The target was glycine cleavage system H protein.

Target sequence: MHYDRLFSKDHEWLLSDDSKETATVGISDHAQESLGDIVFIELPDVGTKIAKSEPFGVVESVKAASDLYAMIDGEVTEVNDALAQTPELVNSDPFGAGWMIKVKVADSSQLDDLMTEDEYKTFVAESQND

Starting minibinder sequence: MSEEERREALRRRIEQLERAIESTAKAAYLVYEYYAEGGGDPEEGRRRLKKFFRALRRIMEEREEALALQ

In silico complex, binder last:
């Protein structure tokens, strides 16, 4: 059984391990569709401390730049090196090969503030109504 | 780590940096074309291009450092 992804209002996803000690982070399918063709991604170095609700990186499409916001407090343990060479992986496989960072979770209770996939889908549907 | 393993790891890193240079240069080109064709505010375009050229410079410097270790 796959562990379920959690989502933010900034259209980012987080998938934690069973013990909630580490997590993988990326942007949602809705986000990559809204941005269009992604041409550049700026990510922090391994060892960088990230703080909930603060920017940790930037994703750039041809027409726009958008900040990436931390969903939890933590420390970056891994960065997806393929994105420096092939940023379009975020378009083609946002939940898989398009992952962005892995983090050590500092406070697992912060996961309780995030949306389930079903809640996120409702959030997106309501946002698309004018 | 053996000397051969070190040399192979270094070759792989140089290749990755070269691909990143190509990808970043392509980003700069595509963004330039978007603004040059009137896609958005030229001042915003100039600011974004400066970011891409700074990134490109950093990656090129990393490649030069890796080449020096060969």
């Amino acid at each position: 059984m796959h562990y379920d992804r959690l989502f933010s209002k900034d259209h980012e996803w987080l998938l934690s391990d069973d013990s909630k000690e580490t997590a993988t982070v990326g942007i949602s399918d809705h986000a990559q569709e809204s941005l269009g063709d992604i041409v550049f991604i700026e990510l922090p170095d391994v060892g960088t401390k990230i703080a909930k609700s603060e920017p940790f990186g930037v994703v750039e499409s041809v027409k726009a730049a958008s900040d990436l916001y931390a969903m939890i407090d933590g420390e970056v343990t891994e960065v997806n090196d393929a994105l420096a060479q092939t940023p379009e992986l975020v378009n083609s496989d946002p939940f898989g090969a398009g992952w962005m960072i892995k983090v050590k979770v500092a406070d697992s209770s912060q996961l309780d503030d995030l949306m389930t996939e079903d809640e996120y889908k409702t959030f997106v549907a309501e946002s698309q109504n004018d | 780590m053996s000397e051969e393993e070190r040399r192979e790891a270094l070759r792989r890193r140089i290749e990755q940096l070269e691909r990143a240079i190509e990808s970043t240069a392509k980003a700069a080109y595509l963004v330039y074309e978007y603004y040059a064709e009137g896609g958005g505010d030229p001042e915003e375009g100039r600011r974004r291009l400066k970011k891409f050229f700074r990134a490109l410079r950093r990656i090129m410097e990393e490649r030069e450092e890796a080449l020096a270790l060969q």

All binding outcomes were computed from predicted structures of the complex, and neither structures nor outcomes were measured.

## Design 1: Arg58 to Lys

Replacing Arg58 with Lys in the binder's second helix was predicted to be neutral. Neither side chain made a persistent contact with the target, and the exchange preserved the positive charge. The starting sequence remained the current lead.

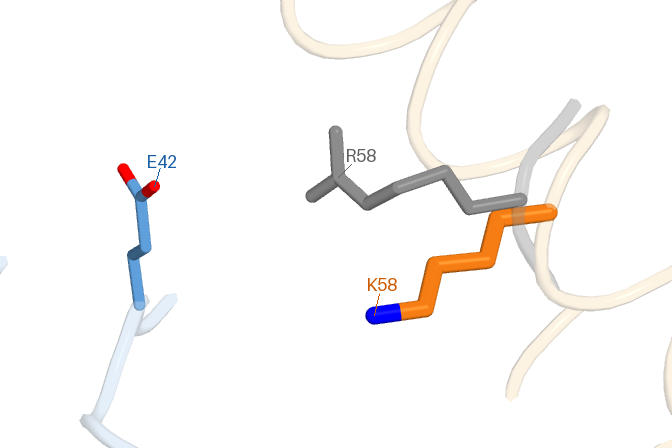
Binder Arg58 (gray) to Lys (orange), shown with target Glu42 (blue). The close-ups each come from a single predicted structure, whose polar contacts are dashed; the text counts only contacts that most of the models share.

## Design 2: Lys51 to Arg

Predicted affinity increased with Lys51 to Arg, also in the second helix. The lysine had formed a salt bridge with target Glu60. Arginine kept it, added another to Glu42 and lay against target Phe40, Glu42, Val58 and Glu60. Its broad, flat guanidinium group probably suited this mixture of acidic and hydrophobic residues. Elsewhere, binder Leu30 gained contact with target Val62, while binder Ser23 lost a hydrogen bond to the backbone of target Gln85. This design became the current lead.

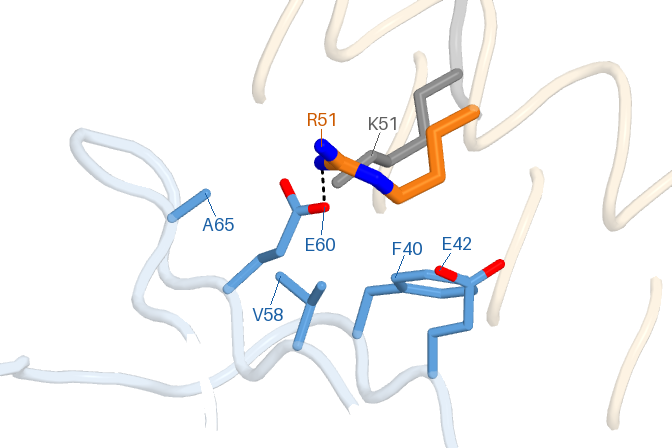
Binder Lys51 to Arg, with target Phe40, Glu42, Val58, Glu60 and Ala65.

## Design 3: Arg51 to Asn

Arg51 to Asn was predicted to be highly damaging. The salt bridges to target Glu42 and Glu60 disappeared along with the surrounding packing, and binder Leu30 no longer met target Val62. Short and uncharged, asparagine appeared unable to reach the patch that arginine had covered. Arg51 was retained.

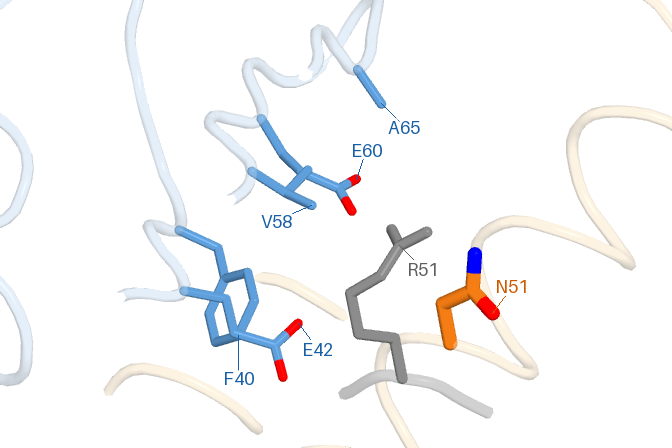
Binder Arg51 to Asn, with target Phe40, Glu42, Val58, Glu60 and Ala65.

## Design 4: Tyr34 to Leu, Phe52 to Ile and Arg58 to Lys

Tyr34 to Leu in the first helix was combined with Phe52 to Ile and Arg58 to Lys in the second, and the modelled interface improved. The smaller hydrophobic residues kept the target partners of the aromatic ones: Val62 and Lys63 for Leu34, and Phe40 and Glu60 for Ile52. Lys58 formed a salt bridge with target Asp45, which it had not done in design 1. Binder Arg48 gained contact with target Ala65 but lost its hydrogen bond to the Ala64 backbone. The gain could not be assigned to any one replacement, and all three were carried forward.

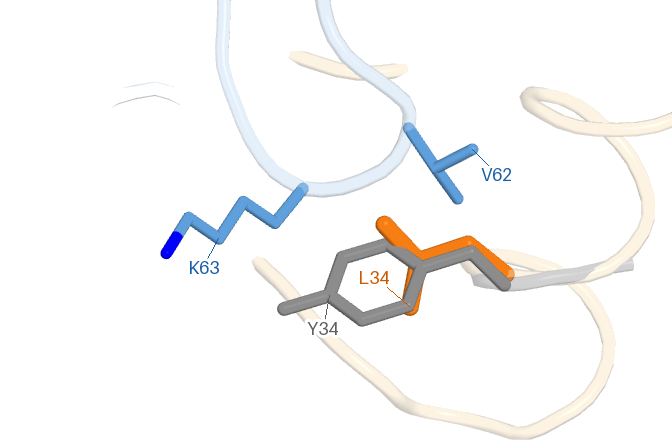
Binder Tyr34 to Leu, with target Val62 and Lys63.

## Design 5: Gln16 to Arg

In the first helix, Gln16 to Arg was predicted to be tolerated, with no clear gain. Both side chains rested against target Gln85, and the added charge found no acidic partner. The current lead kept Gln16.

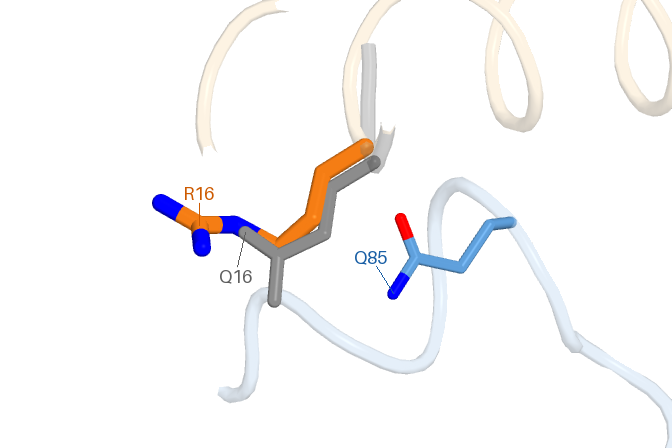
Binder Gln16 to Arg, with target Gln85.

## Design 6: Leu30 to Phe

The design carrying Leu30 to Phe in the first helix was predicted to bind much worse. Leucine had touched target Val62, whereas phenylalanine met Val39. Target Val62 also lost its packing with binder Leu34 and its backbone hydrogen bond from binder Arg48, and binder Ile52 parted from target Glu60. These wider losses suggested that the bulky ring disturbed the fit of neighbouring residues. The replacement was discarded.

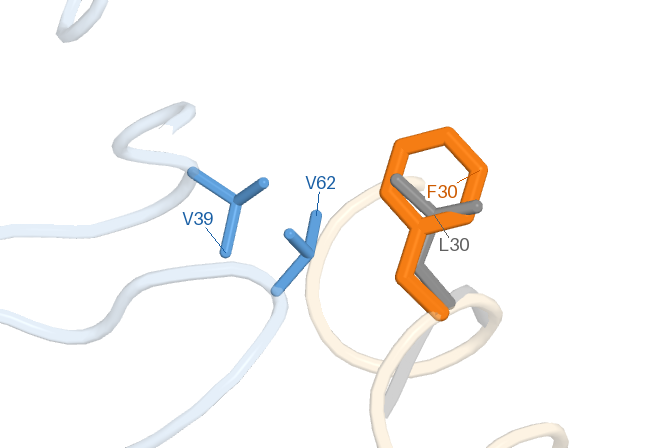
Binder Leu30 to Phe, with target Val39 and Val62.

## Design 7: Ala20 to Gln, Leu34 to Gln and Arg48 to His

Together, Ala20 to Gln and Leu34 to Gln in the first helix and Arg48 to His in the second were predicted to be strongly deleterious. The binder could not be placed reliably on the target, so its new contacts were unknown. In the current lead, Ala20 touched target Ala84, and Leu34 touched target Val62 and Lys63. Binder Arg48 paired with target Glu60 and donated hydrogen bonds to the backbone of Ser61 and Val62. A shorter, mostly neutral histidine would be unlikely to reproduce that network, but the effects of the replacements could not be separated. None was kept.

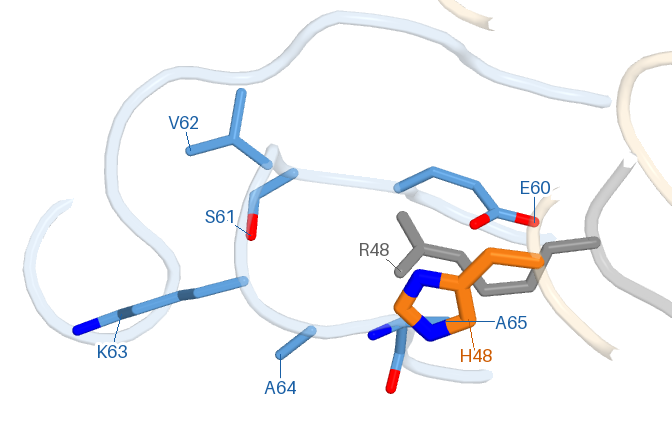
Binder Arg48 to His, with target residues Glu60 through Ala65.

## Design 8: Ile52 to Val

Predicted affinity decreased sharply with Ile52 to Val in the second helix. Valine still reached target Phe40 but no longer touched Glu60. In the other helix, Leu30 lost contact with target Val62 and Leu34 with target Lys63. Since both phenylalanine and isoleucine had been accommodated, this position may require a minimum of hydrophobic bulk to seat the binder. Ile52 stayed.

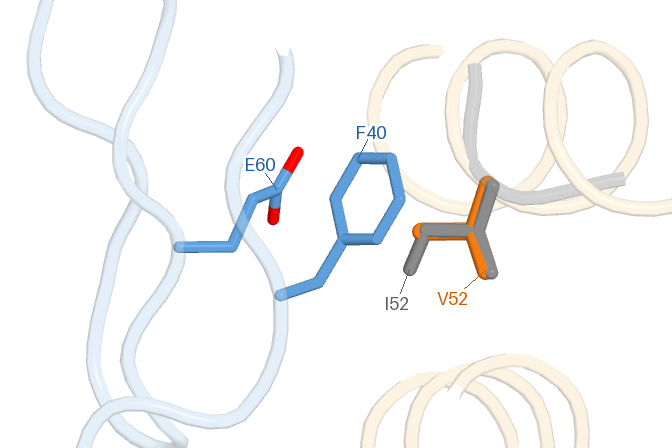
Binder Ile52 to Val, with target Phe40 and Glu60.

## Design 9: Leu34 to Phe

Leu34 to Phe in the first helix was predicted to be advantageous. Like leucine, the ring lay against target Val62 and Lys63. Binder Arg48 recovered its hydrogen bond to the backbone of target Ala64, while binder Ile52 lost contact with target Glu60. Phenylalanine may have offered the target loop a broader nonpolar face, although tyrosine, leucine and phenylalanine all had the same partners, so the contacts did not fully explain the gain. This design became the current lead.

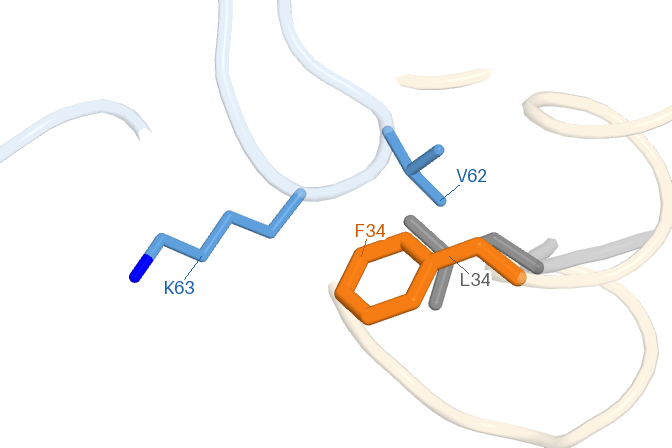
Binder Leu34 to Phe, with target Val62 and Lys63.

## Design 10: Arg51 to Gln

With Arg51 to Gln, the modelled interface deteriorated markedly. In the current lead, arginine covered target Phe40, Glu42 and Val58 and formed a salt bridge with Glu60. Glutamine retained the Phe40 contact and hydrogen-bonded to Glu42, but engaged neither Val58 nor Glu60. The hydrogen bond from binder Ser23 to target Gln85, present again in the current lead, was also lost. As with asparagine, a neutral amide seemed a poor substitute for a long, positive side chain, and Arg51 was kept.

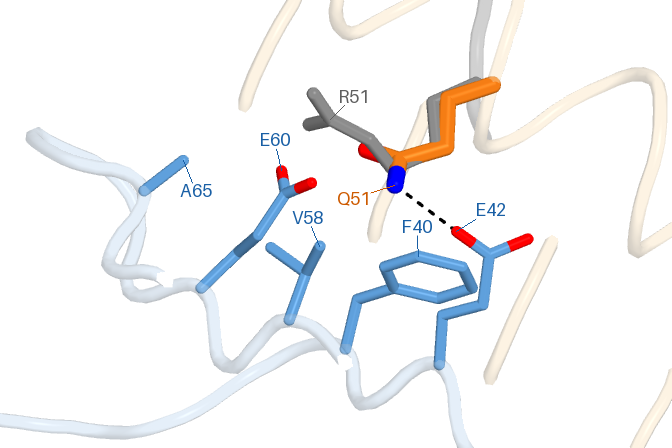
Binder Arg51 to Gln, with target Phe40, Glu42, Val58, Glu60 and Ala65.

## Design 11: Thr24 to Leu, Tyr29 to Arg and Arg48 to Ile

A design combining Thr24 to Leu and Tyr29 to Arg in the first helix with Arg48 to Ile in the second was predicted to bind far worse. No dependable bound arrangement emerged. Previously, Thr24 had touched target Phe40, and Tyr29 had made no consistent contact. Isoleucine could supply neither the salt bridge nor the side-chain hydrogen bonds of Arg48, a plausible cause, though the other replacements may have contributed. The current lead was unchanged.

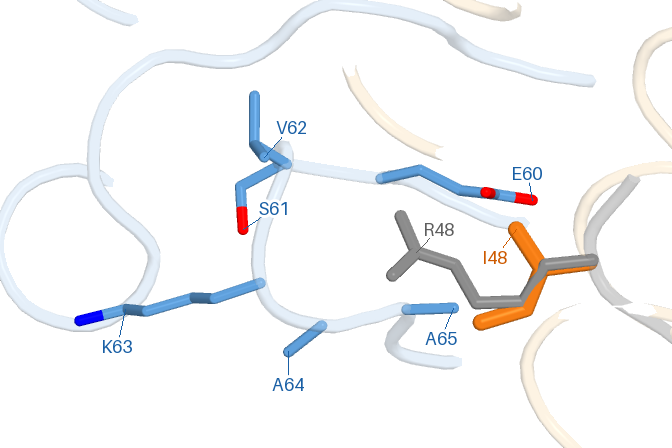
Binder Arg48 to Ile, superimposed on the earlier design's pose, with target residues Glu60 through Ala65.

## Design 12: Leu30 to Gln

Leu30 to Gln left predicted affinity essentially unchanged. Glutamine preserved the contact with target Val62. Set beside the phenylalanine result, this suggested that size and shape mattered more here than hydrophobicity. The current lead retained leucine.

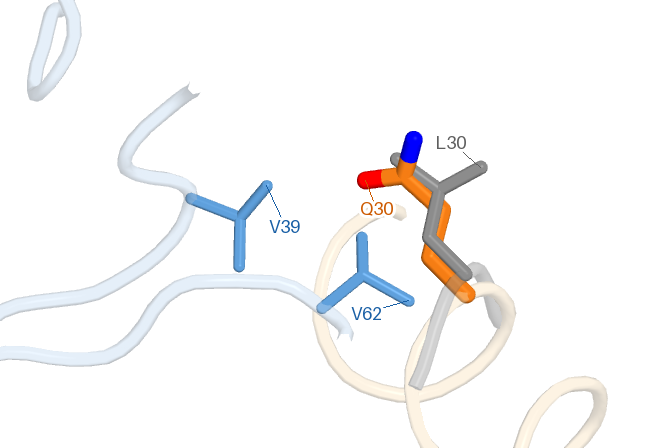
Binder Leu30 to Gln, with target Val39 and Val62.

## Design 13: Ala20 to Leu

Ala20 to Leu in the first helix was predicted to be severely damaging. Leucine kept alanine's contact with target Ala84 and also reached Gln85. However, binder Gln16 and Ser23 both lost their packing against Gln85, and Ser23 lost its hydrogen bond to that residue's backbone. The larger side chain probably wedged apart two closely fitting helices. It was not carried forward.

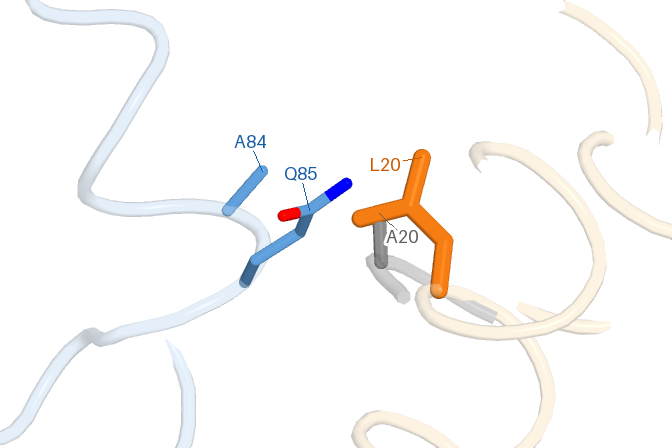
Binder Ala20 to Leu, with target Ala84 and Gln85.

## Design 14: Arg48 to Met

Predicted affinity decreased with Arg48 to Met. Methionine settled against target Glu60, Ala64 and Ala65, but lacked the Glu60 salt bridge and the hydrogen bonds to the backbone of Ser61, Val62 and Ala64. Binder Arg51 also lost contact with target Phe40. A long, flexible side chain apparently replaced arginine's packing without compensating for its polar interactions. Arg48 was retained.

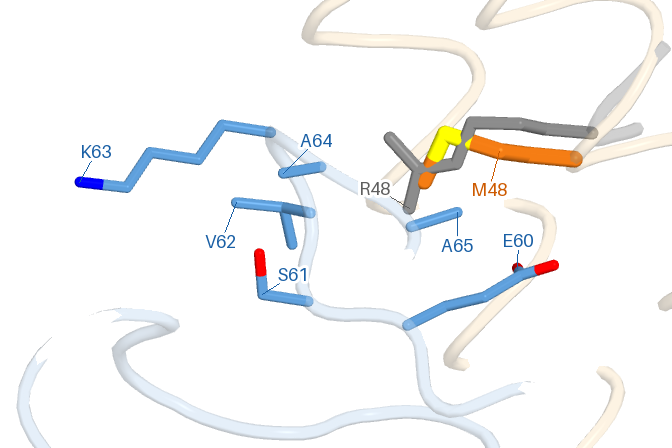
Binder Arg48 to Met, with target residues Glu60 through Ala65.

## Design 15: Ala27 to Glu

Ala27 to Glu in the first helix was predicted to be highly deleterious. Alanine had sat against target Val39, but the variant's placement was too uncertain to assign contacts. A larger, charged side chain probably fitted poorly against this hydrophobic surface. The current lead kept Ala27.

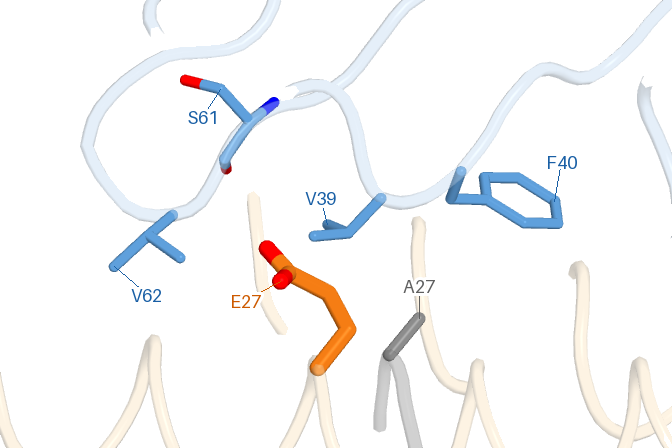
Binder Ala27 to Glu, with target Val39, Phe40, Ser61 and Val62.

## Design 16: Arg48 to Glu

With Arg48 to Glu, the design was predicted to bind much worse. No reliable model of the complex was obtained. Glutamate would be expected to repel target Glu60 and could not donate arginine's hydrogen bonds to the adjoining backbone, which may explain why it fared worse than methionine. The replacement was rejected.

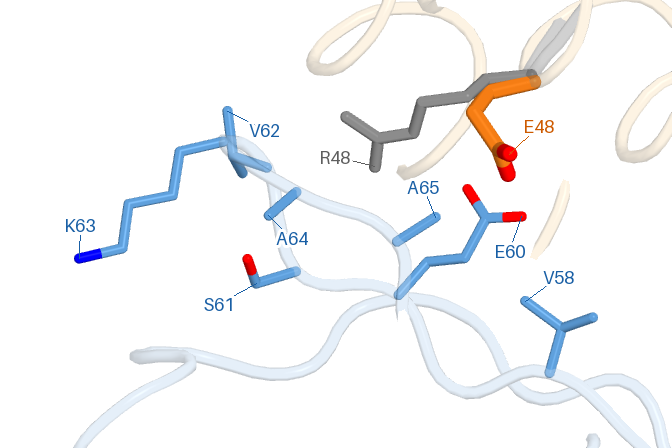
Binder Arg48 to Glu, superimposed on the earlier design's pose, with target Val58 and Glu60 through Ala65.

## Overall result and predicted preferences

Design 9 ranked best and was predicted to bind far better than the starting sequence, with a confidently modelled interface. Its net replacements were Tyr34 to Phe, Lys51 to Arg, Phe52 to Ile and Arg58 to Lys.

Final sequence: MSEEERREALRRRIEQLERAIESTAKAAYLVYEFYAEGGGDPEEGRRRLKRIFRALRKIMEEREEALALQ

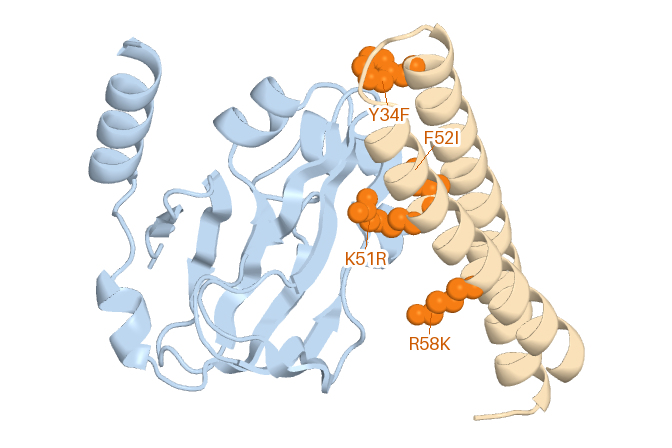
The whole final complex, with the target in pale blue, the binder in pale orange and side chains that differ from the start as orange spheres.

In the binder's second helix, the predictions favored arginine at positions 48 and 51. Both paired with target Glu60, with Arg48 also bonding to the backbone of Ser61, Val62 and Ala64, and Arg51 covering Phe40, Glu42 and Val58. Binder Ile52, Ala55 and Thr24 completed the packing around target Phe40. Binder Lys58 reached target Asp45, although that replacement was neutral when tried alone.

In the first helix, the predictions favored phenylalanine at position 34 against target Val62 and Lys63, and a medium-sized leucine or glutamine at position 30. Alanine suited position 27, facing target Val39, and position 20, where it appeared to let binder Gln16, Arg19 and Ser23 approach target Gln85. The predictions argued against removing or reversing the positive charge at position 48, neutral amides at 51, shrinking 52 to valine, a bulky ring at 30, and larger or charged side chains in place of those two alanines.